# Mutations in a minibinder against a helix-turn-helix regulator

The binder covered a largely helical patch on a helix-turn-helix transcriptional regulator from Enterobacteriaceae. This surface combined aromatic and aliphatic side chains with polar and charged ones, and included a short loop.

Target sequence: MSLNISEIAIRKKLEAEEISFNQILIDTRMQKAVRFILDHNYHISKVSEQTGMSSVSYFIKIFSNYYGVTPKKFYLYYKNQKSSKHKK

Starting binder, 89 residues: NRITNKELTLLIQKVLKKMAKKVKRQIRKVVPSLNKKEVEEVFETIYFNVLIKLLYDLQNGAPVPTEEEIQKEIEKTAEEVIQQKKEEQ

Here is the predicted structure of the unmutated complex.
Amino acid sequence: MSLNISEIAIRKKLEAEEISFNQILIDTRMQKAVRFILDHNYHISKVSEQTGMSSVSYFIKIFSNYYGVTPKKFYLYYKNQKSSKHKK
Amino acid sequence: NRITNKELTLLIQKVLKKMAKKVKRQIRKVVPSLNKKEVEEVFETIYFNVLIKLLYDLQNGAPVPTEEEIQKEIEKTAEEVIQQKKEEQ
């Protein structure tokens, strides 16, 4: 069976929109994660929950790939900056 | 401001990659007792501190930094982190 050209074009458009939506969702979740870490004491399960992710392991993987740093290290560096007032 | 945290993160990584050789040379010069792994850890600390500061600024309404502004932030942060590491030796 072969798809006609309009069916192929429609499928490609739907796939592109899904990729775009997934990227927006990841961006939103990662922005929310940073906001939560900066505003609250760190608790990995609460940060994961606030981003709408039920798996802490998956959250850590996505955050680390996104930022190049684990959520725990992100928090620790931020906390250390506040404790020493400013790194010079 | 119209960039995502990912776009800012990638921009910071791009600028730091261009500066990596210079920054690592400075680390070794100022703290020659560090082995290769320790140099990489100091370099990573510089990245994390820059990332946190600029993400904080962006989320609080600061305009998107230019590559030149990111470079200056990296230089400033490198001086601070490297000096702190030297004092820890």
């Amino acid at each position: 069976m072969s798809l006609n050209i309009s069916e192929i074009a429609i499928r490609k458009k739907l796939e592109a929109e899904e990729i775009s939506f997934n990227q927006i969702l990841i961006d939103t979740r990662m922005q929310k994660a940073v906001r939560f870490i900066l505003d609250h004491n760190y608790h990995i399960s609460k940060v994961s929950e606030q981003t709408g992710m039920s798996s802490v392991s998956y959250f850590i993987k996505i955050f680390s790939n996104y930022y190049g740093v684990t959520p725990k290290k992100f928090y620790l560096y931020y906390k250390n900056q506040k404790s020493s007032k400013h790194k010079k | 401001n119209r960039i995502t945290n990912k776009e800012l993160t990638l921009l910071i990584q791009k600028v730091l990659k261009k500066m990596a050789k210079k920054v690592k040379r400075q680390i070794r010069k100022v703290v020659p007792s560090l082995n290769k792994k320790e140099v990489e850890e100091v370099f990573e600390t510089i990245y994390f501190n820059v990332l946190i500061k600029l993400l904080y600024d962006l989320q609080n309404g600061a305009p998107v930094p230019t590559e030149e502004e990111i470079q200056k932030e990296i230089e400033k942060t490198a001086e601070e982190v490297i000096q702190q590491k030297k004092e820890e030796q």

The binder's first helix lay against target Y66 and Y67, while its second ran across Y67, V69, F74, Y77 and Y78. All structures and changes in binding were computed, with nothing measured at the bench. At each step, a script introduced mutations into the parent sequence, meaning the best design up to that point.

## Step 1: L51E and E79Y

The L51E/E79Y variant was predicted to bind more weakly than the parent sequence. In the second helix, L51 had rested against target Y67, whereas E79 in the third had no stable contact. The variant could not be placed reliably. A carboxylate is costly to bury beside an aromatic ring, which may explain the loss, although neither mutation was tested alone.

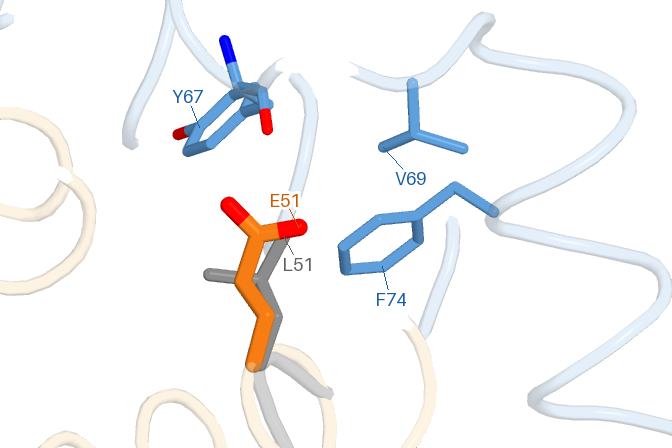
L51E laid onto the parent's pose, with the old side chain gray, the new one orange, and target Y67, V69 and F74 blue. Each close-up shows one of several predicted models, with close polar atoms joined by dashes; the text goes by what most predictions agree on, which may be fewer bonds.

## Step 2: F48K and Q59F

F48K and Q59F left the design a weaker binder in the prediction. Both lay in the second helix, where F48 had covered target V69 and Y77, and Q59 had grazed Q31, V34, R35 and L38. No dependable binding arrangement emerged. Either a charge on the nonpolar patch or a ring at its more polar edge could have been responsible.

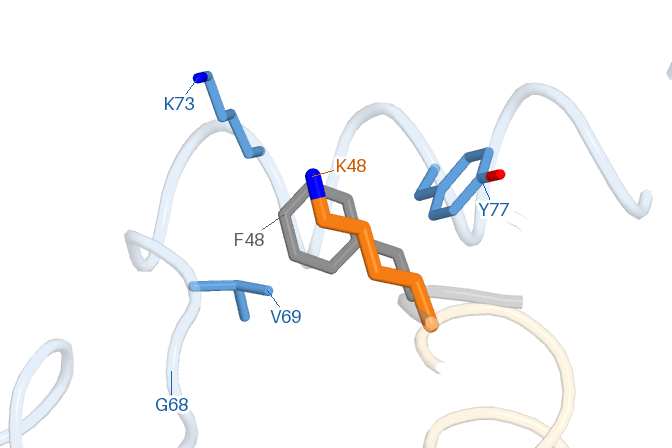
F48K with target G68, V69, K73 and Y77.

## Step 3: Q59Y

When Q59Y was tried alone, modelled binding dropped. The glutamine had only brushed the target helix bearing Q31 and R35, yet replacing it left the binder's placement uncertain. A flexible amide may fit this edge better than a rigid ring.

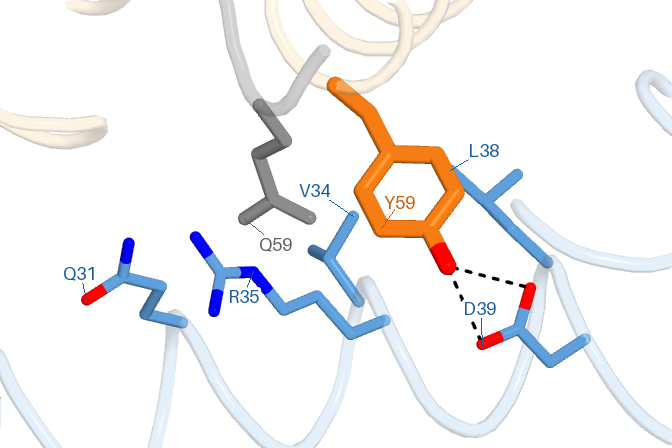
Q59Y with target Q31, V34, R35, L38 and D39.

## Step 4: T45A and K76Y

For the T45A/K76Y variant, computed binding was far stronger, and it became the parent sequence. In the second helix, T45 had both touched and hydrogen-bonded to target Y77. Alanine kept the packing without the bond. Position 76, in the third helix, made no lasting contact before or after. A methyl group against the tyrosine ring, with no hydroxyl to strip of water, was the likelier explanation, but the mutations were not separated.

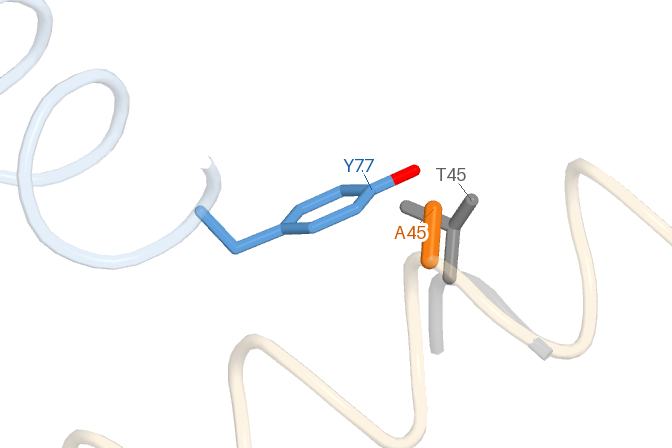
T45A with target Y77.

## Step 5: T9M

T9M made the design a stronger predicted binder and was carried forward. Threonine in the first helix had touched target Y67, and the longer, flexible methionine reached Y66 as well. Binder N5 gained contact with target Q31, and binder F48 traded target K73 for G68. Binder T4 left target D27, and binder Y47 lost its hydrogen bond to the Y67 backbone. Broader coverage of the tyrosines plausibly outweighed these losses.

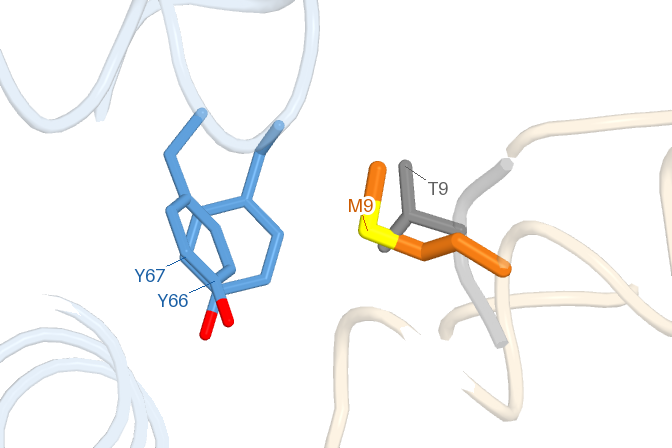
T9M with target Y66 and Y67.

## Step 6: F48Y and I52G

With F48Y and I52G, predicted binding fell sharply. F48 had lain against target G68, V69 and Y77, and I52 against F74, Y77 and Y78. The variant had no well-defined placement. Glycine removed a nonpolar side chain and tends to loosen helices, while tyrosine added a hydroxyl needing a partner, so either could have contributed.

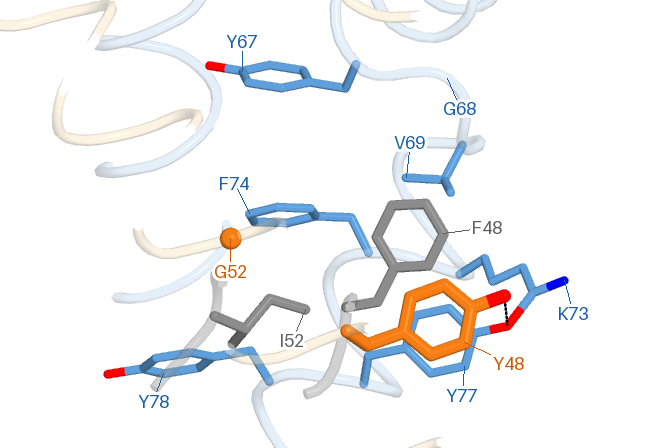
F48Y and I52G with target Y67, G68, V69, K73, F74, Y77 and Y78.

## Step 7: F48V and Y76K

The F48V/Y76K variant was modelled to bind more strongly than the parent sequence and replaced it. Valine kept target V69 and Y77 and exchanged G68 for F74, while the restored K76 had no stable contact. Binder E44 gained a salt bridge to target K73, and binder Y47 recovered its bond to the Y67 backbone. Binder N5 and M9 lost their respective contacts with Q31 and Y66, and binder N49 lost a backbone hydrogen bond to Q81. The smaller valine may have let the helix settle differently, though its effect was not isolated.

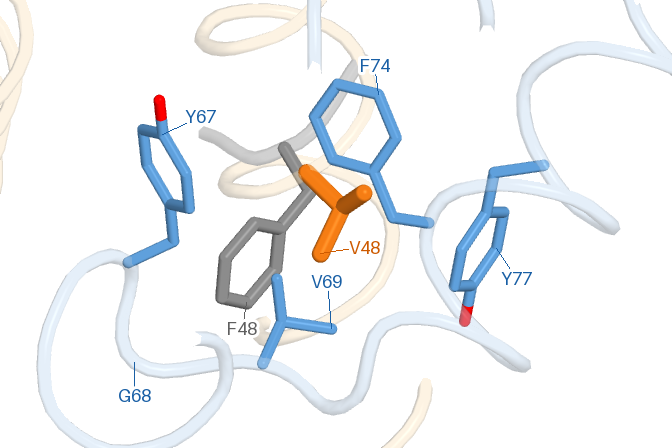
F48V with target Y67, G68, V69, F74 and Y77.

## Step 8: A45N

A45N yielded a weaker binder by computation. Asparagine still lay against target Y77, but neighboring contacts shifted. Among them, binder E44 moved its packing from target K73 to V69 and Y77, while binder L51 lost F74 and I52 lost Y77. A short polar side chain against the ring may have disturbed the seating of the helix.

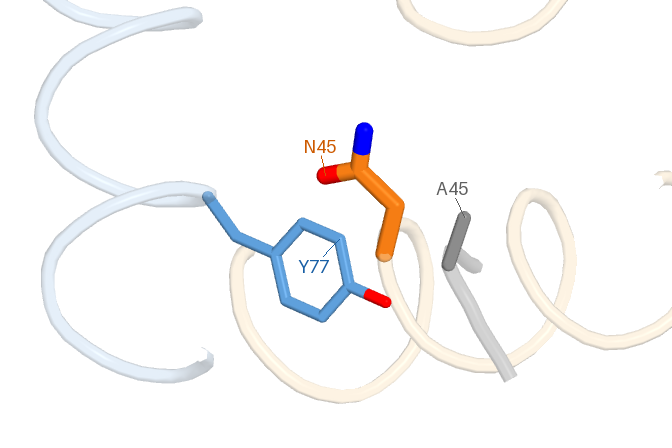
A45N with target Y77.

## Step 9: M9T

On the reversion M9T, modelled binding held steady, and the parent sequence kept methionine. Both residues touched target Y67. Methionine's extra contact with Y66 had disappeared in step 7, which may explain why its earlier advantage no longer showed.

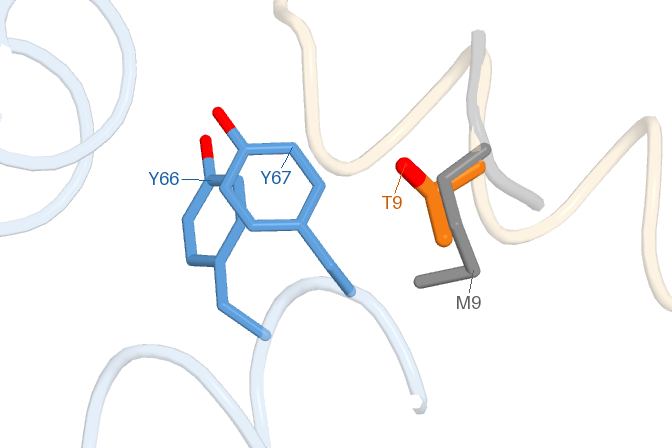
M9T with target Y66 and Y67.

## Step 10: A45F and L55Y

Predicted binding of the A45F/L55Y variant was far weaker than that of the parent sequence. F45 retained target Y77 and added N80. Farther along the second helix, L55 had nestled among target V34, Y67 and F74, whereas tyrosine touched V34 and L38. Binder L51 also lost Y67 and F74. Added bulk probably pushed the helix off these rings, although the blame could not be divided between the mutations.

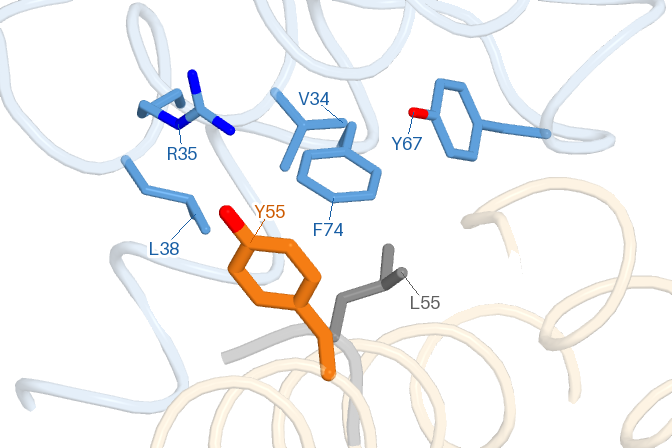
L55Y with target V34, R35, L38, Y67 and F74.

## Step 11: T4F and N49Y

T4F and N49Y gave a predicted binder about as good as the parent sequence and were not kept. In the opening loop, F4 touched target D27 as threonine had. In the second helix, Y49 replaced a hydrogen bond to target Q81 with one to N80 and leaned on Y77 and Q81. The new contacts brought no evident net benefit.

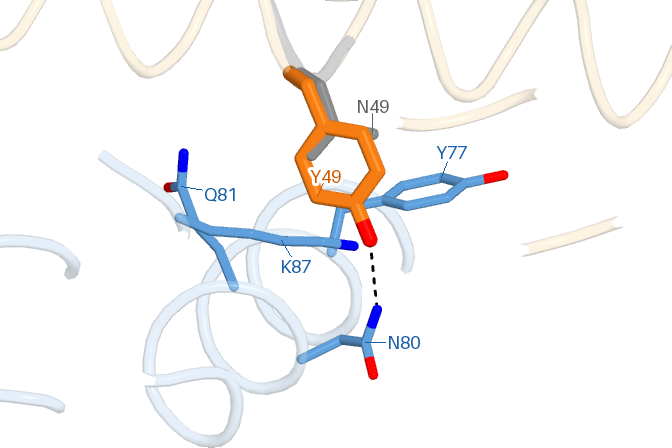
N49Y with target Y77, N80, Q81 and K87.

## Step 12: L58Y

When L58Y was tried, computed binding stayed level, and the parent sequence stood. Neither side chain at this second-helix position engaged the target consistently, which fitted the neutral result.

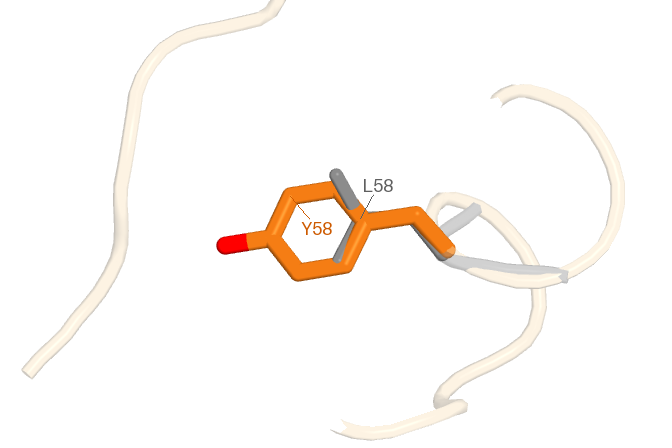
L58Y, with no target residue close enough to be drawn.

## Step 13: K6W and N49S

The K6W/N49S variant was on par with the parent sequence in predicted binding and was set aside. In the first helix, tryptophan preserved K6's packing and backbone hydrogen bond with target Y66 but lost its bond to the N65 backbone. Serine, like asparagine, bonded to target Q81, and it added a backbone bond there. These exchanges may have been minor or may have cancelled.

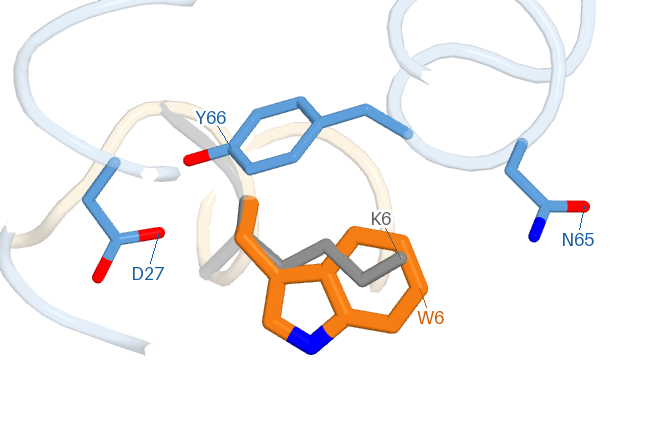
K6W with target D27, N65 and Y66.

## Step 14: V31I

V31I left an equally good binder in the prediction and was not adopted. This binder loop position had no persistent target contact with either residue, so the extra carbon presumably mattered little.

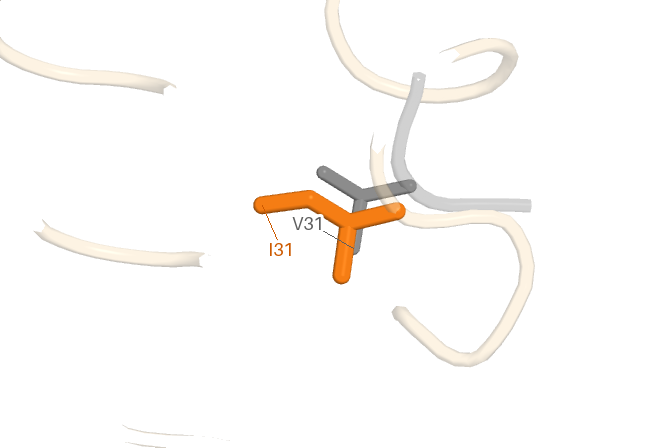
V31I, with no target residue near enough to be shown.

## Step 15: Q13E and L55P

With Q13E and L55P, modelled binding dropped steeply. Q13 in the first helix had only skimmed target Y67, whereas L55 had sat against V34, Y67 and F74. No reliable complex was obtained. Proline lacks the backbone hydrogen that a helix needs and was the likelier cause, but the new charge at position 13 could not be excluded.

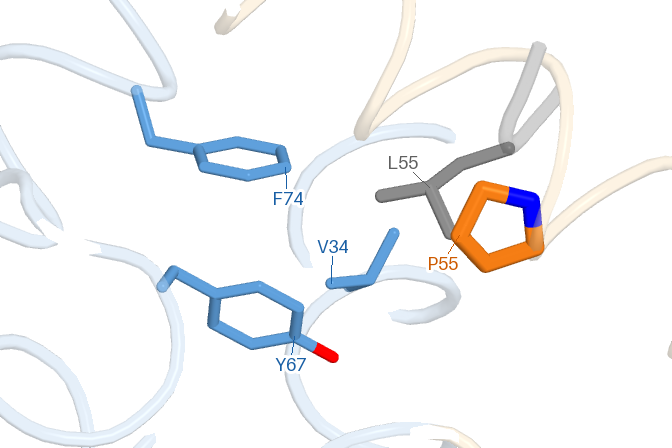
L55P with target V34, Y67 and F74.

## Step 16: E41V and A45K

Computed binding of the E41V/A45K variant roughly matched that of the parent sequence, which was retained. Position 41 in the second helix remained at the fringe of target Y77, and K45 lay on that ring as alanine had. Lysine can offer a ring its methylene chain while keeping its charge in water, which may distinguish it from the shorter asparagine and threonine.

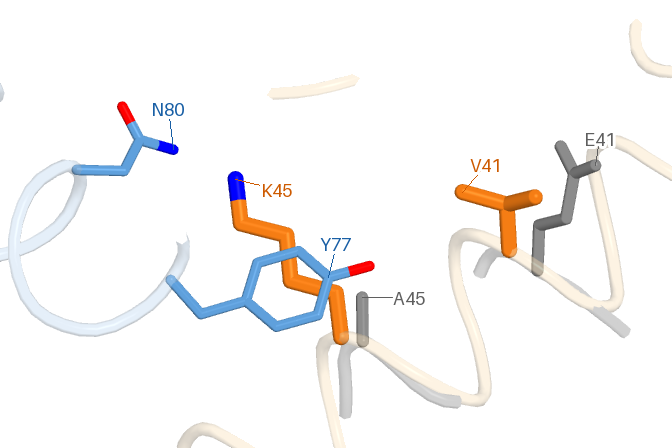
A45K and E41V with target Y77 and N80.

## Step 17: M9Q and V48I

M9Q and V48I produced a comparable predicted binder and were not carried forward. Glutamine maintained the contact with target Y67. Isoleucine kept target V69 and Y77 but touched K73 in place of F74. Binder E44 lost its packing against K73, while binder N49 and I52 gained contacts with Q81. Another branched aliphatic residue thus appeared acceptable at position 48.

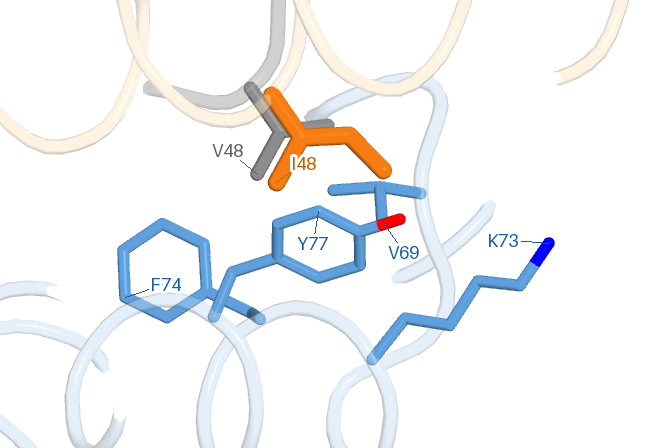
V48I with target V69, K73, F74 and Y77.

## Step 18: N49K

After N49K, predicted binding held steady, and the parent sequence was unchanged. Lysine gave up asparagine's hydrogen bond to target Q81 and made only glancing contact with Y77 and Q81, suggesting that the bond was dispensable.

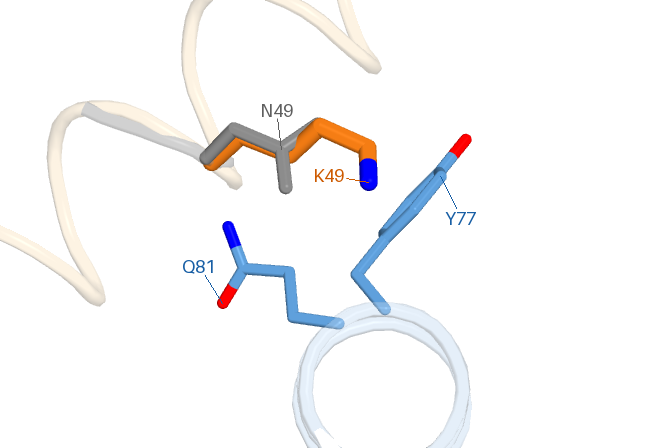
N49K with target Y77 and Q81.

## The resulting design and the target's preferences

The best design came from step 7 and carried T9M, T45A and F48V. It was predicted to bind far more strongly than the starting sequence, through a confidently modelled interface.

Final sequence: NRITNKELMLLIQKVLKKMAKKVKRQIRKVVPSLNKKEVEEVFEAIYVNVLIKLLYDLQNGAPVPTEEEIQKEIEKTAEEVIQQKKEEQ

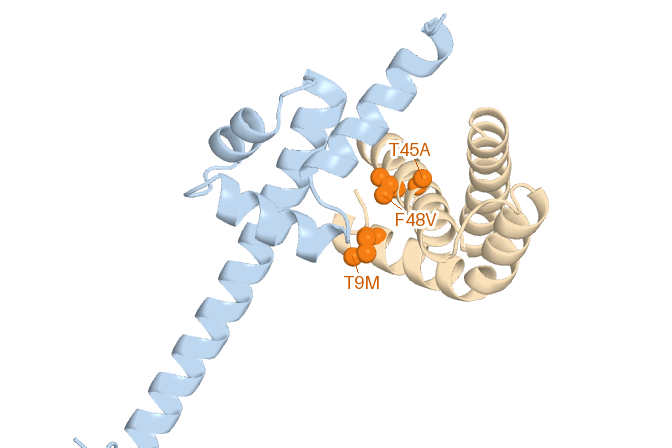
The final complex, with the target pale blue, the binder pale orange, and the side chains that differ from the start as orange spheres.

The predictions favored an unbroken second helix presenting aliphatic side chains to the target's aromatic patch. Binder V48, L51, I52 and L55 formed this core, covering target V34, Y67, V69, F74, Y77 and Y78. Valine or isoleucine suited position 48. Variants that introduced a charge, tyrosine, glycine or proline into the core all fared worse, although each carried a second mutation. At binder position 45, facing target Y77, alanine was favored, lysine was tolerated alongside E41V, and asparagine was disfavored.

Around the core, binder N5, K6 and M9 met the target's Y66 and Y67 pair. Binder E44 paired with target K73, binder Y47 bonded to the Y67 backbone, and binder Q59 bonded to D39. Binder positions 4, 6, 9, 31, 41, 49 and 58 accepted the substitutions tried in the final background without clear gain. The predictions therefore favored keeping the core compact and nonpolar, avoiding short polar side chains at 45, and retaining glutamine over an aromatic ring at 59.